# A nanobody against the C-terminal tail of a rhodanese-related sulfurtransferase

A proline near the very end of the target chain marked this site, its rigid ring set between a glycine and two closing valines. The target was a rhodanese-related sulfurtransferase from Bacillota, possibly one domain of a larger protein, and the binder was a 126-residue nanobody.

Target sequence: MSLDFISSKEVLKYIQQGDSVVIDIRDRKSYREGHIPGALSMPFDDFDENAPVLSGYGTIILCCERGATSLLLGRRLSRKGLRVLSIGGGMEAWRGPVV

Starting nanobody: QVQLQESGGGLVQAGGSLRLSCAASERTDSIYLMGWFRQGPGKEREFAAAILWDVGVTYYADSVKGRFTISRDNDKNTVYLQMNSLKPDDTAVYYCAARDKDTEFRLERPEDYDYWGQGTQVTVSS

The predicted pose of the binder on its target:
Amino acid sequence: MSLDFISSKEVLKYIQQGDSVVIDIRDRKSYREGHIPGALSMPFDDFDENAPVLSGYGTIILCCERGATSLLLGRRLSRKGLRVLSIGGGMEAWRGPVV
Amino acid sequence: QVQLQESGGGLVQAGGSLRLSCAASERTDSIYLMGWFRQGPGKEREFAAAILWDVGVTYYADSVKGRFTISRDNDKNTVYLQMNSLKPDDTAVYYCAARDKDTEFRLERPEDYDYWGQGTQVTVSS
């Protein structure tokens, strides 16, 4: 149980609180075609676990296509002491705005 | 069914300010998001700003960030658009819009909004 899954509603509540960032780990094409407003593009294939932006937030919310890829990355980031959540079902299950 | 009434439009000099209001009917407990679109002369209707009703998260088009502020008053079922540092390019009919569904939608796409007001004219003179 090294990674918590959250719903679309919970994501929006974390965004309102102002100490969270959504990291979209899908490829850049998928990000350009539609993503959660405010999400940063950091694809899994070239993800930088030391990127300074990761240290700027109390909570990292990972977003992939179906939820599976974020489990692997979430475990690695959690071992580094980051609080990491994943959007359950990924973008396929996302309910809310996209840009 | 939700009915939207805009107010607060008018003529203002460049650099000035206006505050738009949009009152919703008493059925706001079904509203997910409210916002503003605008349509300038010879242009398509474009997104300006929106606010999620329950949580208060706001969104802005790049062209208005830092100058416009959207807010809501839950007791009055009303959203406001405070427009500062107005430019002639802000001249447009401003439309209030609302969505009552929490499904996935394109924030900036007018077709994804369920309810629309009649529009209020904002004219910014140079």

Every structure and every change in binding described here was computed, and none was measured. Residues are numbered sequentially along each chain, without an antibody numbering scheme.

In the starting model, the nanobody's CDR3 ran along the target's tail from R95 to V99, forming backbone hydrogen bonds with G96 and V98. CDR2 lay against the target helix carrying L12, I15 and Q16 and reached P37 in a nearby loop. Each variant was made from, and compared with, the best design up to that point, called the parent.

## Around the tail and the neighbouring loop

Y32V, in CDR1, was predicted to weaken binding greatly. The tyrosine had only grazed target residues L12, R95, G96 and P97, yet with valine the nanobody could not be placed reliably. Such light contacts do not explain so large a loss, though the ring may have supported the neighbouring binder loops.

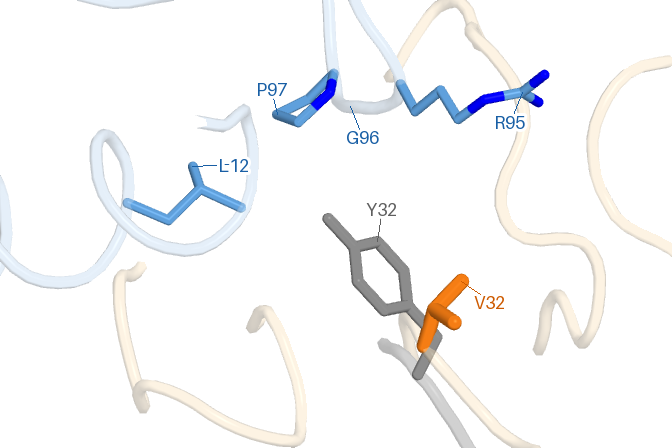
Y32V is shown near target L12, R95, G96 and P97, with the old side chain in gray, the new one in orange and the target's residues in blue. The close-ups each come from a single predicted structure, whose polar contacts are dashed; the text follows the consensus of the predictions, so the two can differ.

R106F, in CDR3, was predicted to strengthen binding. The arginine had rested on target V98 and hydrogen-bonded to the backbone of E33. Phenylalanine gave up that bond and lay against G34, V98 and V99, while binder T103 lost its backbone hydrogen bond to target G96. Covering the terminal valines with a nonpolar ring was apparently worth more than those polar contacts. This variant became the parent.

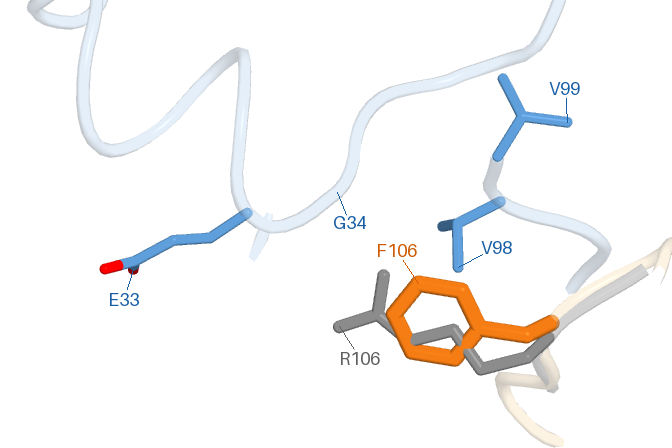
R106F is shown with target E33, G34, V98 and V99.

Y59R, in CDR2, came out far behind in the prediction. The tyrosine had leaned on target P37 and P97, linking the loop to the tail, and the arginine variant gave no trustworthy arrangement of the complex. Aromatic faces stack well on proline rings, and a flexible, charged side chain was probably a poor substitute.

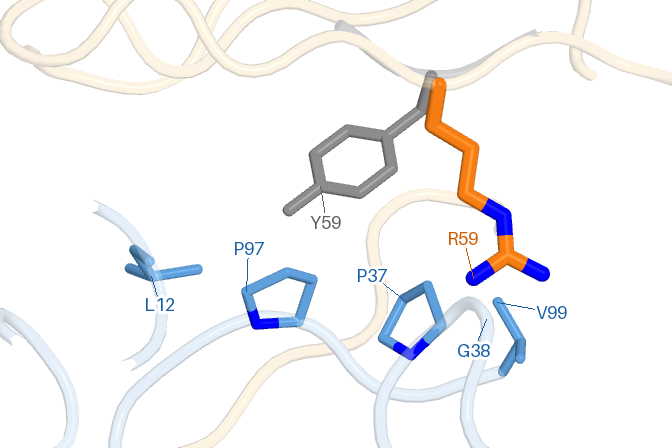
Y59R is laid onto the earlier design's pose, beside target L12, P37, G38, P97 and V99.

V57Y, also in CDR2, left predicted binding about where it was. The valine had touched target Q16 and made a backbone hydrogen bond to it, whereas tyrosine reached I15 and P37. Binder D54 gained a salt bridge to target K9, V55 met K13, and G56 picked up a backbone hydrogen bond to Q16. However, binder Y59 came off target P97 and L107 came off V99. Gains on the helix may have offset losses on the tail, and the parent kept its valine.

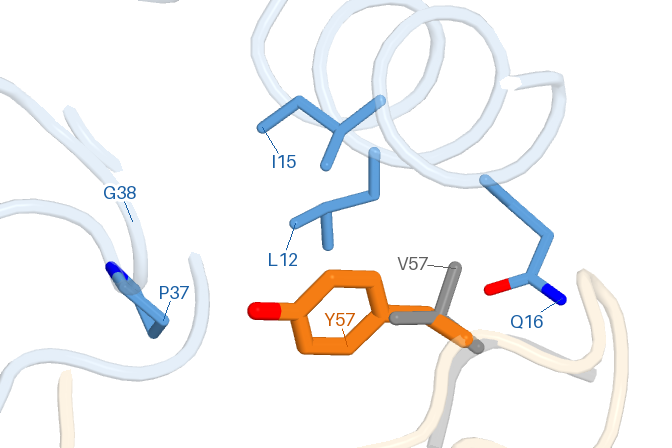
V57Y appears among target L12, I15, Q16, P37 and G38.

## CDR3 along the tail

F105W was predicted to destabilize the complex severely. Binder F105 had sat in the middle of the paired stretch, its backbone hydrogen-bonded to target G96 and V98 and its ring lying over G96 and P97. With tryptophan, the model found no dependable binding position. Glycine leaves room for a flat ring to approach the backbone, but the larger indole may have fitted that space poorly.

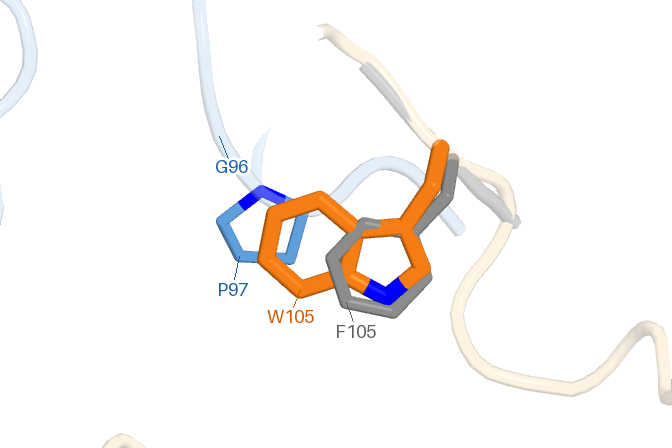
F105W is shown next to target G96 and P97.

E104M came out ahead in the prediction. The glutamate had contacted only target V98, and methionine kept that contact while extending to W94. A flexible, sulfur-containing side chain sits well against an aromatic ring and avoids the cost of partly burying a charge, so either effect could have helped. The new parent carried R106F/E104M.

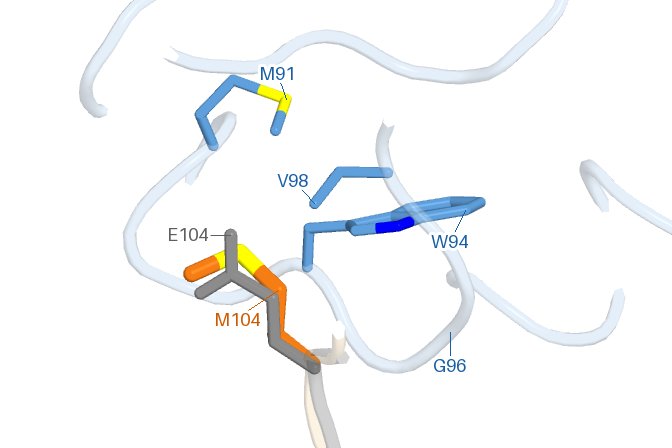
E104M is shown with target M91, W94, G96 and V98.

With D102Y, the nanobody was less likely to bind, by the model. The aspartate had formed a salt bridge with target R95 and a backbone hydrogen bond with G96. Tyrosine lost both and simply lay against R95, although binder Y32 gained a hydrogen bond to that arginine's backbone. The exchange suggested that pairing charges suited this end of the tail better than adding a ring.

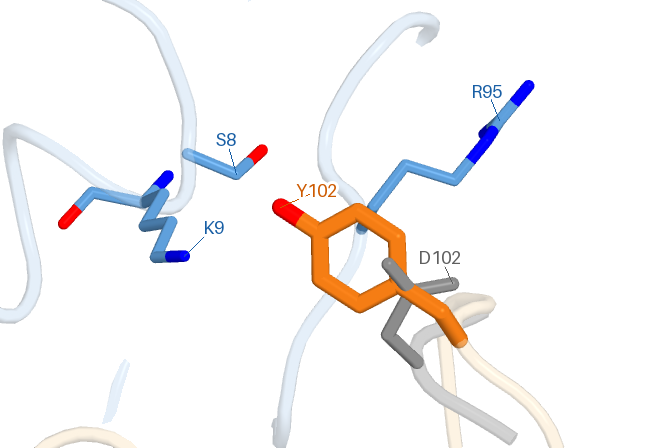
D102Y appears beside target S8, K9 and R95.

F105V was far inferior by the score. Valine preserved the backbone hydrogen bonds to target G96 and V98 but no longer covered G96 and P97. Binder L52 came into contact with P97, while D102 lost its backbone bond to G96 and F106 slipped off V99. On the helix, the backbone bond to target Q16 passed from binder V57 to V55. Backbone pairing at position 105 seemed insufficient without the ring.

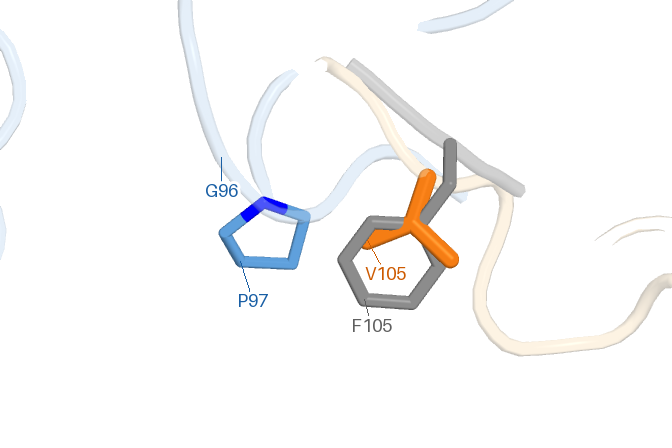
F105V is drawn with target G96 and P97.

F106E was predicted to weaken binding. Where phenylalanine had spanned target G34, V98 and V99, glutamate touched only V98. A negative charge near target E33 may have added a penalty. Since the positively charged arginine had also trailed phenylalanine, though, the simpler inference was that this patch favored broad nonpolar cover.

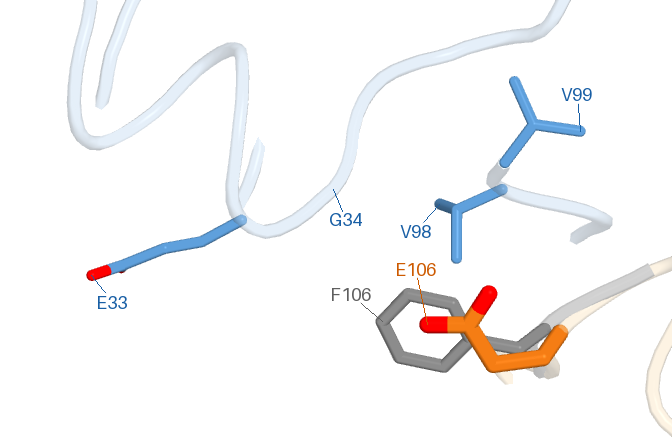
F106E is shown among target E33, G34, V98 and V99.

T103V came out level with the parent in the prediction. Threonine and valine have similar shapes, and each only brushed target R95 and G96. New contacts from binder V55 to target K13 and from D102 to R95 brought no clear benefit. The threonine hydroxyl appeared to contribute little, and the change was not kept.

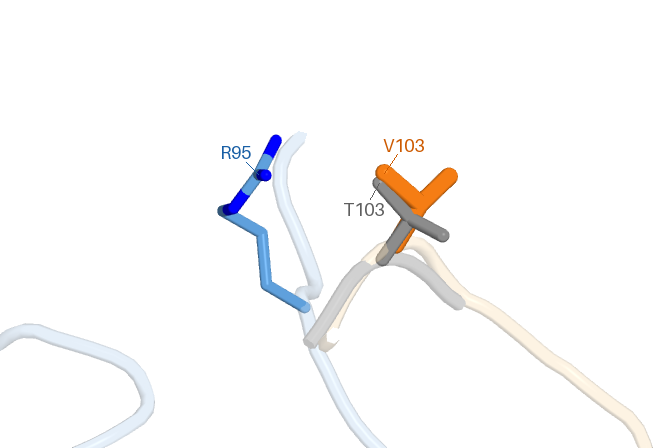
T103V is shown beside target R95.

## The helix face and the tail's R95 to P97 stretch

V57L, in CDR2, was predicted to stabilize the complex. The parent's valine had contacted only target Q16. Leucine dropped the backbone hydrogen bond to that residue but nestled against both I15 and Q16, and binder V55 gained contact with target K13. Tyrosine had also reached I15, so that contact alone was unlikely to be the explanation. Leucine probably benefited from reaching it while leaving the contacts on the tail intact. The parent now carried R106F/E104M/V57L.

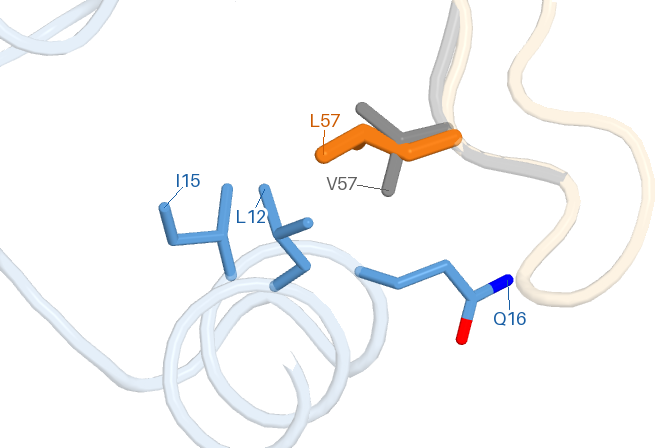
V57L is shown against target L12, I15 and Q16.

F105G made the nanobody much less likely to bind, by the model. Removing the side chain ended the packing on target G96 and P97, and this position kept only its backbone hydrogen bond to V98. Binder D102 also lost its backbone bond to G96, and V55 left K13. Binder L52 again met P97, evidently without replacing the ring. Glycine's flexibility may have loosened CDR3 further.

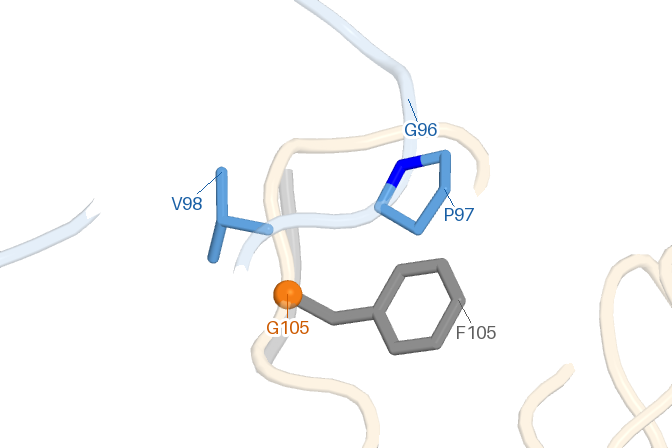
F105G appears with target G96, P97 and V98.

V55I, in CDR2, was neither superior nor inferior by the score. In this parent, the valine lay on target L12, K13 and Q16. Isoleucine stayed on L12 and K13 and exchanged packing on Q16 for a backbone hydrogen bond. The extra carbon seemed to find little new surface, and valine remained.

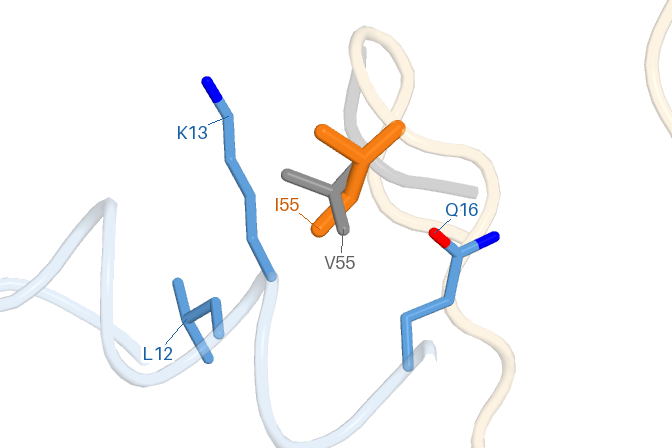
V55I is drawn with target L12, K13 and Q16.

T103Q, in CDR3, made no appreciable difference to predicted binding. Despite its greater reach, glutamine only skimmed target R95 and G96, as threonine had, while binder D102 added packing against R95. Together with the valine variant, this suggested that side chain 103 lay largely outside the interface. The parent was unchanged.

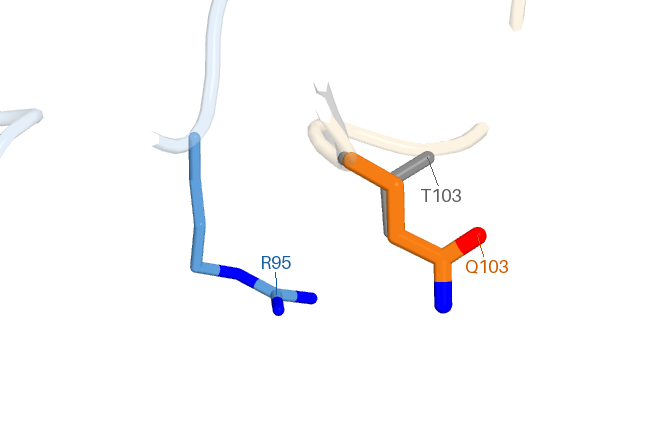
T103Q is shown next to target R95.

F105H came out behind in the prediction. Histidine kept the backbone hydrogen bonds to target G96 and V98, still covered G96 and P97, and added a hydrogen bond to the G96 backbone. Binder L52 gained contact with P97 and L57 with L12, but Y32 came off G96 and V55 off K13 and Q16. The setback was milder than with valine or glycine, perhaps because a smaller, more polar ring could do part of phenylalanine's job.

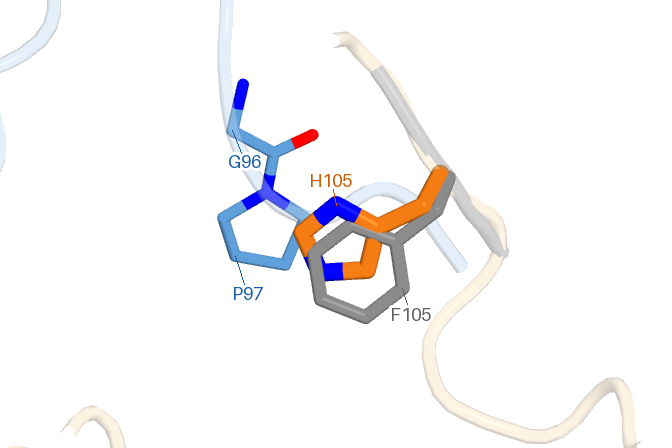
F105H is shown with target G96 and P97.

F105W, tried again now that the parent included M104 and L57, was predicted to weaken binding sharply. This time tryptophan was placed over target G96 and P97, with the backbone bonds to G96 and V98 intact. The losses lay around it: binder Y32 no longer touched G96, D102 lost its backbone bond to G96, and V55 left K13. The indole may have crowded its neighbours, although these contacts only partly explain the size of the drop.

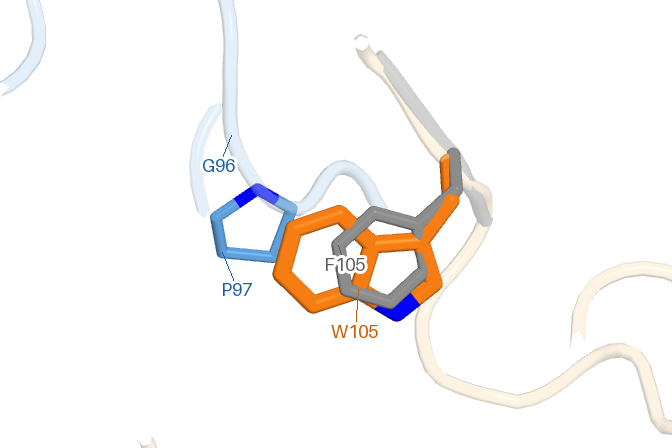
F105W is drawn on this parent beside target G96 and P97.

V55W left the nanobody about as likely to bind as its parent, by the model. Tryptophan kept the valine's contacts with target L12 and Q16, traded K13 for K9, and added a backbone hydrogen bond to Q16. Binder L57 gained contact with L12, while Y59 lost P97. The helix face seemed open enough here to accept a large ring without rewarding it, and the change was not carried forward.

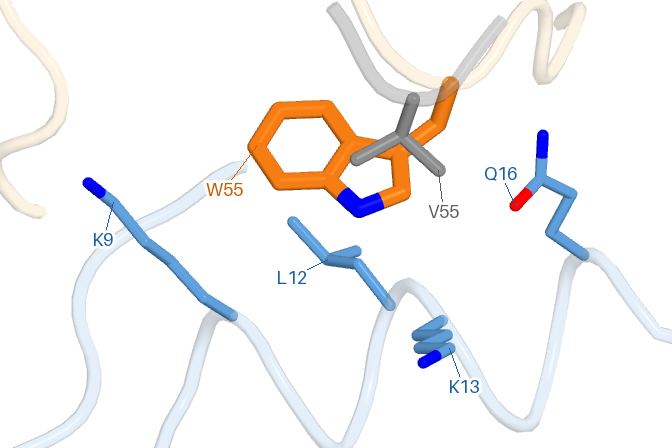
V55W appears along target K9, L12, K13 and Q16.

F105S was predicted to destabilize the complex greatly. Like valine, serine held the backbone bonds to target G96 and V98 but left G96 and P97 without the ring's cover. Binder Y32 switched from touching G96 to hydrogen-bonding with the R95 backbone, L52 met P97, and L57 met L12. Meanwhile, D102 lost its backbone bond to G96 and V55 left K13. The surrounding residues apparently could not make up for a small side chain here.

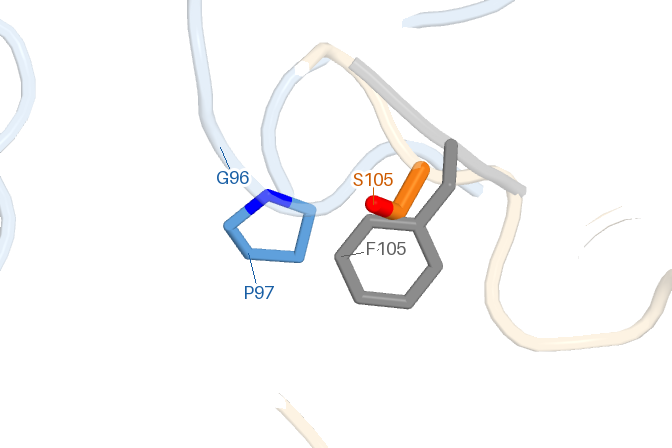
F105S is shown beside target G96 and P97.

## The interface as a whole

The best design carried V57L/E104M/R106F. It came out far ahead of the starting nanobody in the prediction, and its interface was modelled with confidence.

Final nanobody: QVQLQESGGGLVQAGGSLRLSCAASERTDSIYLMGWFRQGPGKEREFAAAILWDVGLTYYADSVKGRFTISRDNDKNTVYLQMNSLKPDDTAVYYCAARDKDTMFFLERPEDYDYWGQGTQVTVSS

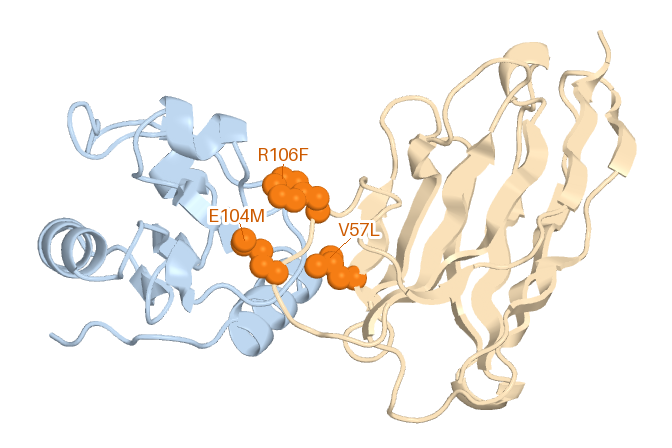
The whole final complex is shown with the target in pale blue, the binder in pale orange and the side chains that differ from the start as orange spheres.

The predictions favored a binder that paired its CDR3 backbone with the target's tail, through D102, F105 and L107, and covered that tail with nonpolar side chains. Position 105 was the most demanding of those explored: phenylalanine over target G96 and P97 outperformed every smaller, larger or more polar replacement tried. On either side of it, methionine at 104 reached target W94 and V98, and phenylalanine at 106 covered G34 and the terminal valines. Charge was favored at 102, where aspartate met target R95.

Outside CDR3, the predictions favored keeping the tyrosines at 32 and 59, although each was tested against only one alternative, and placing a medium-sized aliphatic residue, leucine, at 57 against target I15 and Q16. Positions 55 and 103 tolerated the changes tried but gained nothing from them. By the model, the things to avoid were charged side chains over the tail's valines, loss of the salt bridge to R95, and replacement of the aromatic rings gathered around G96 and P97.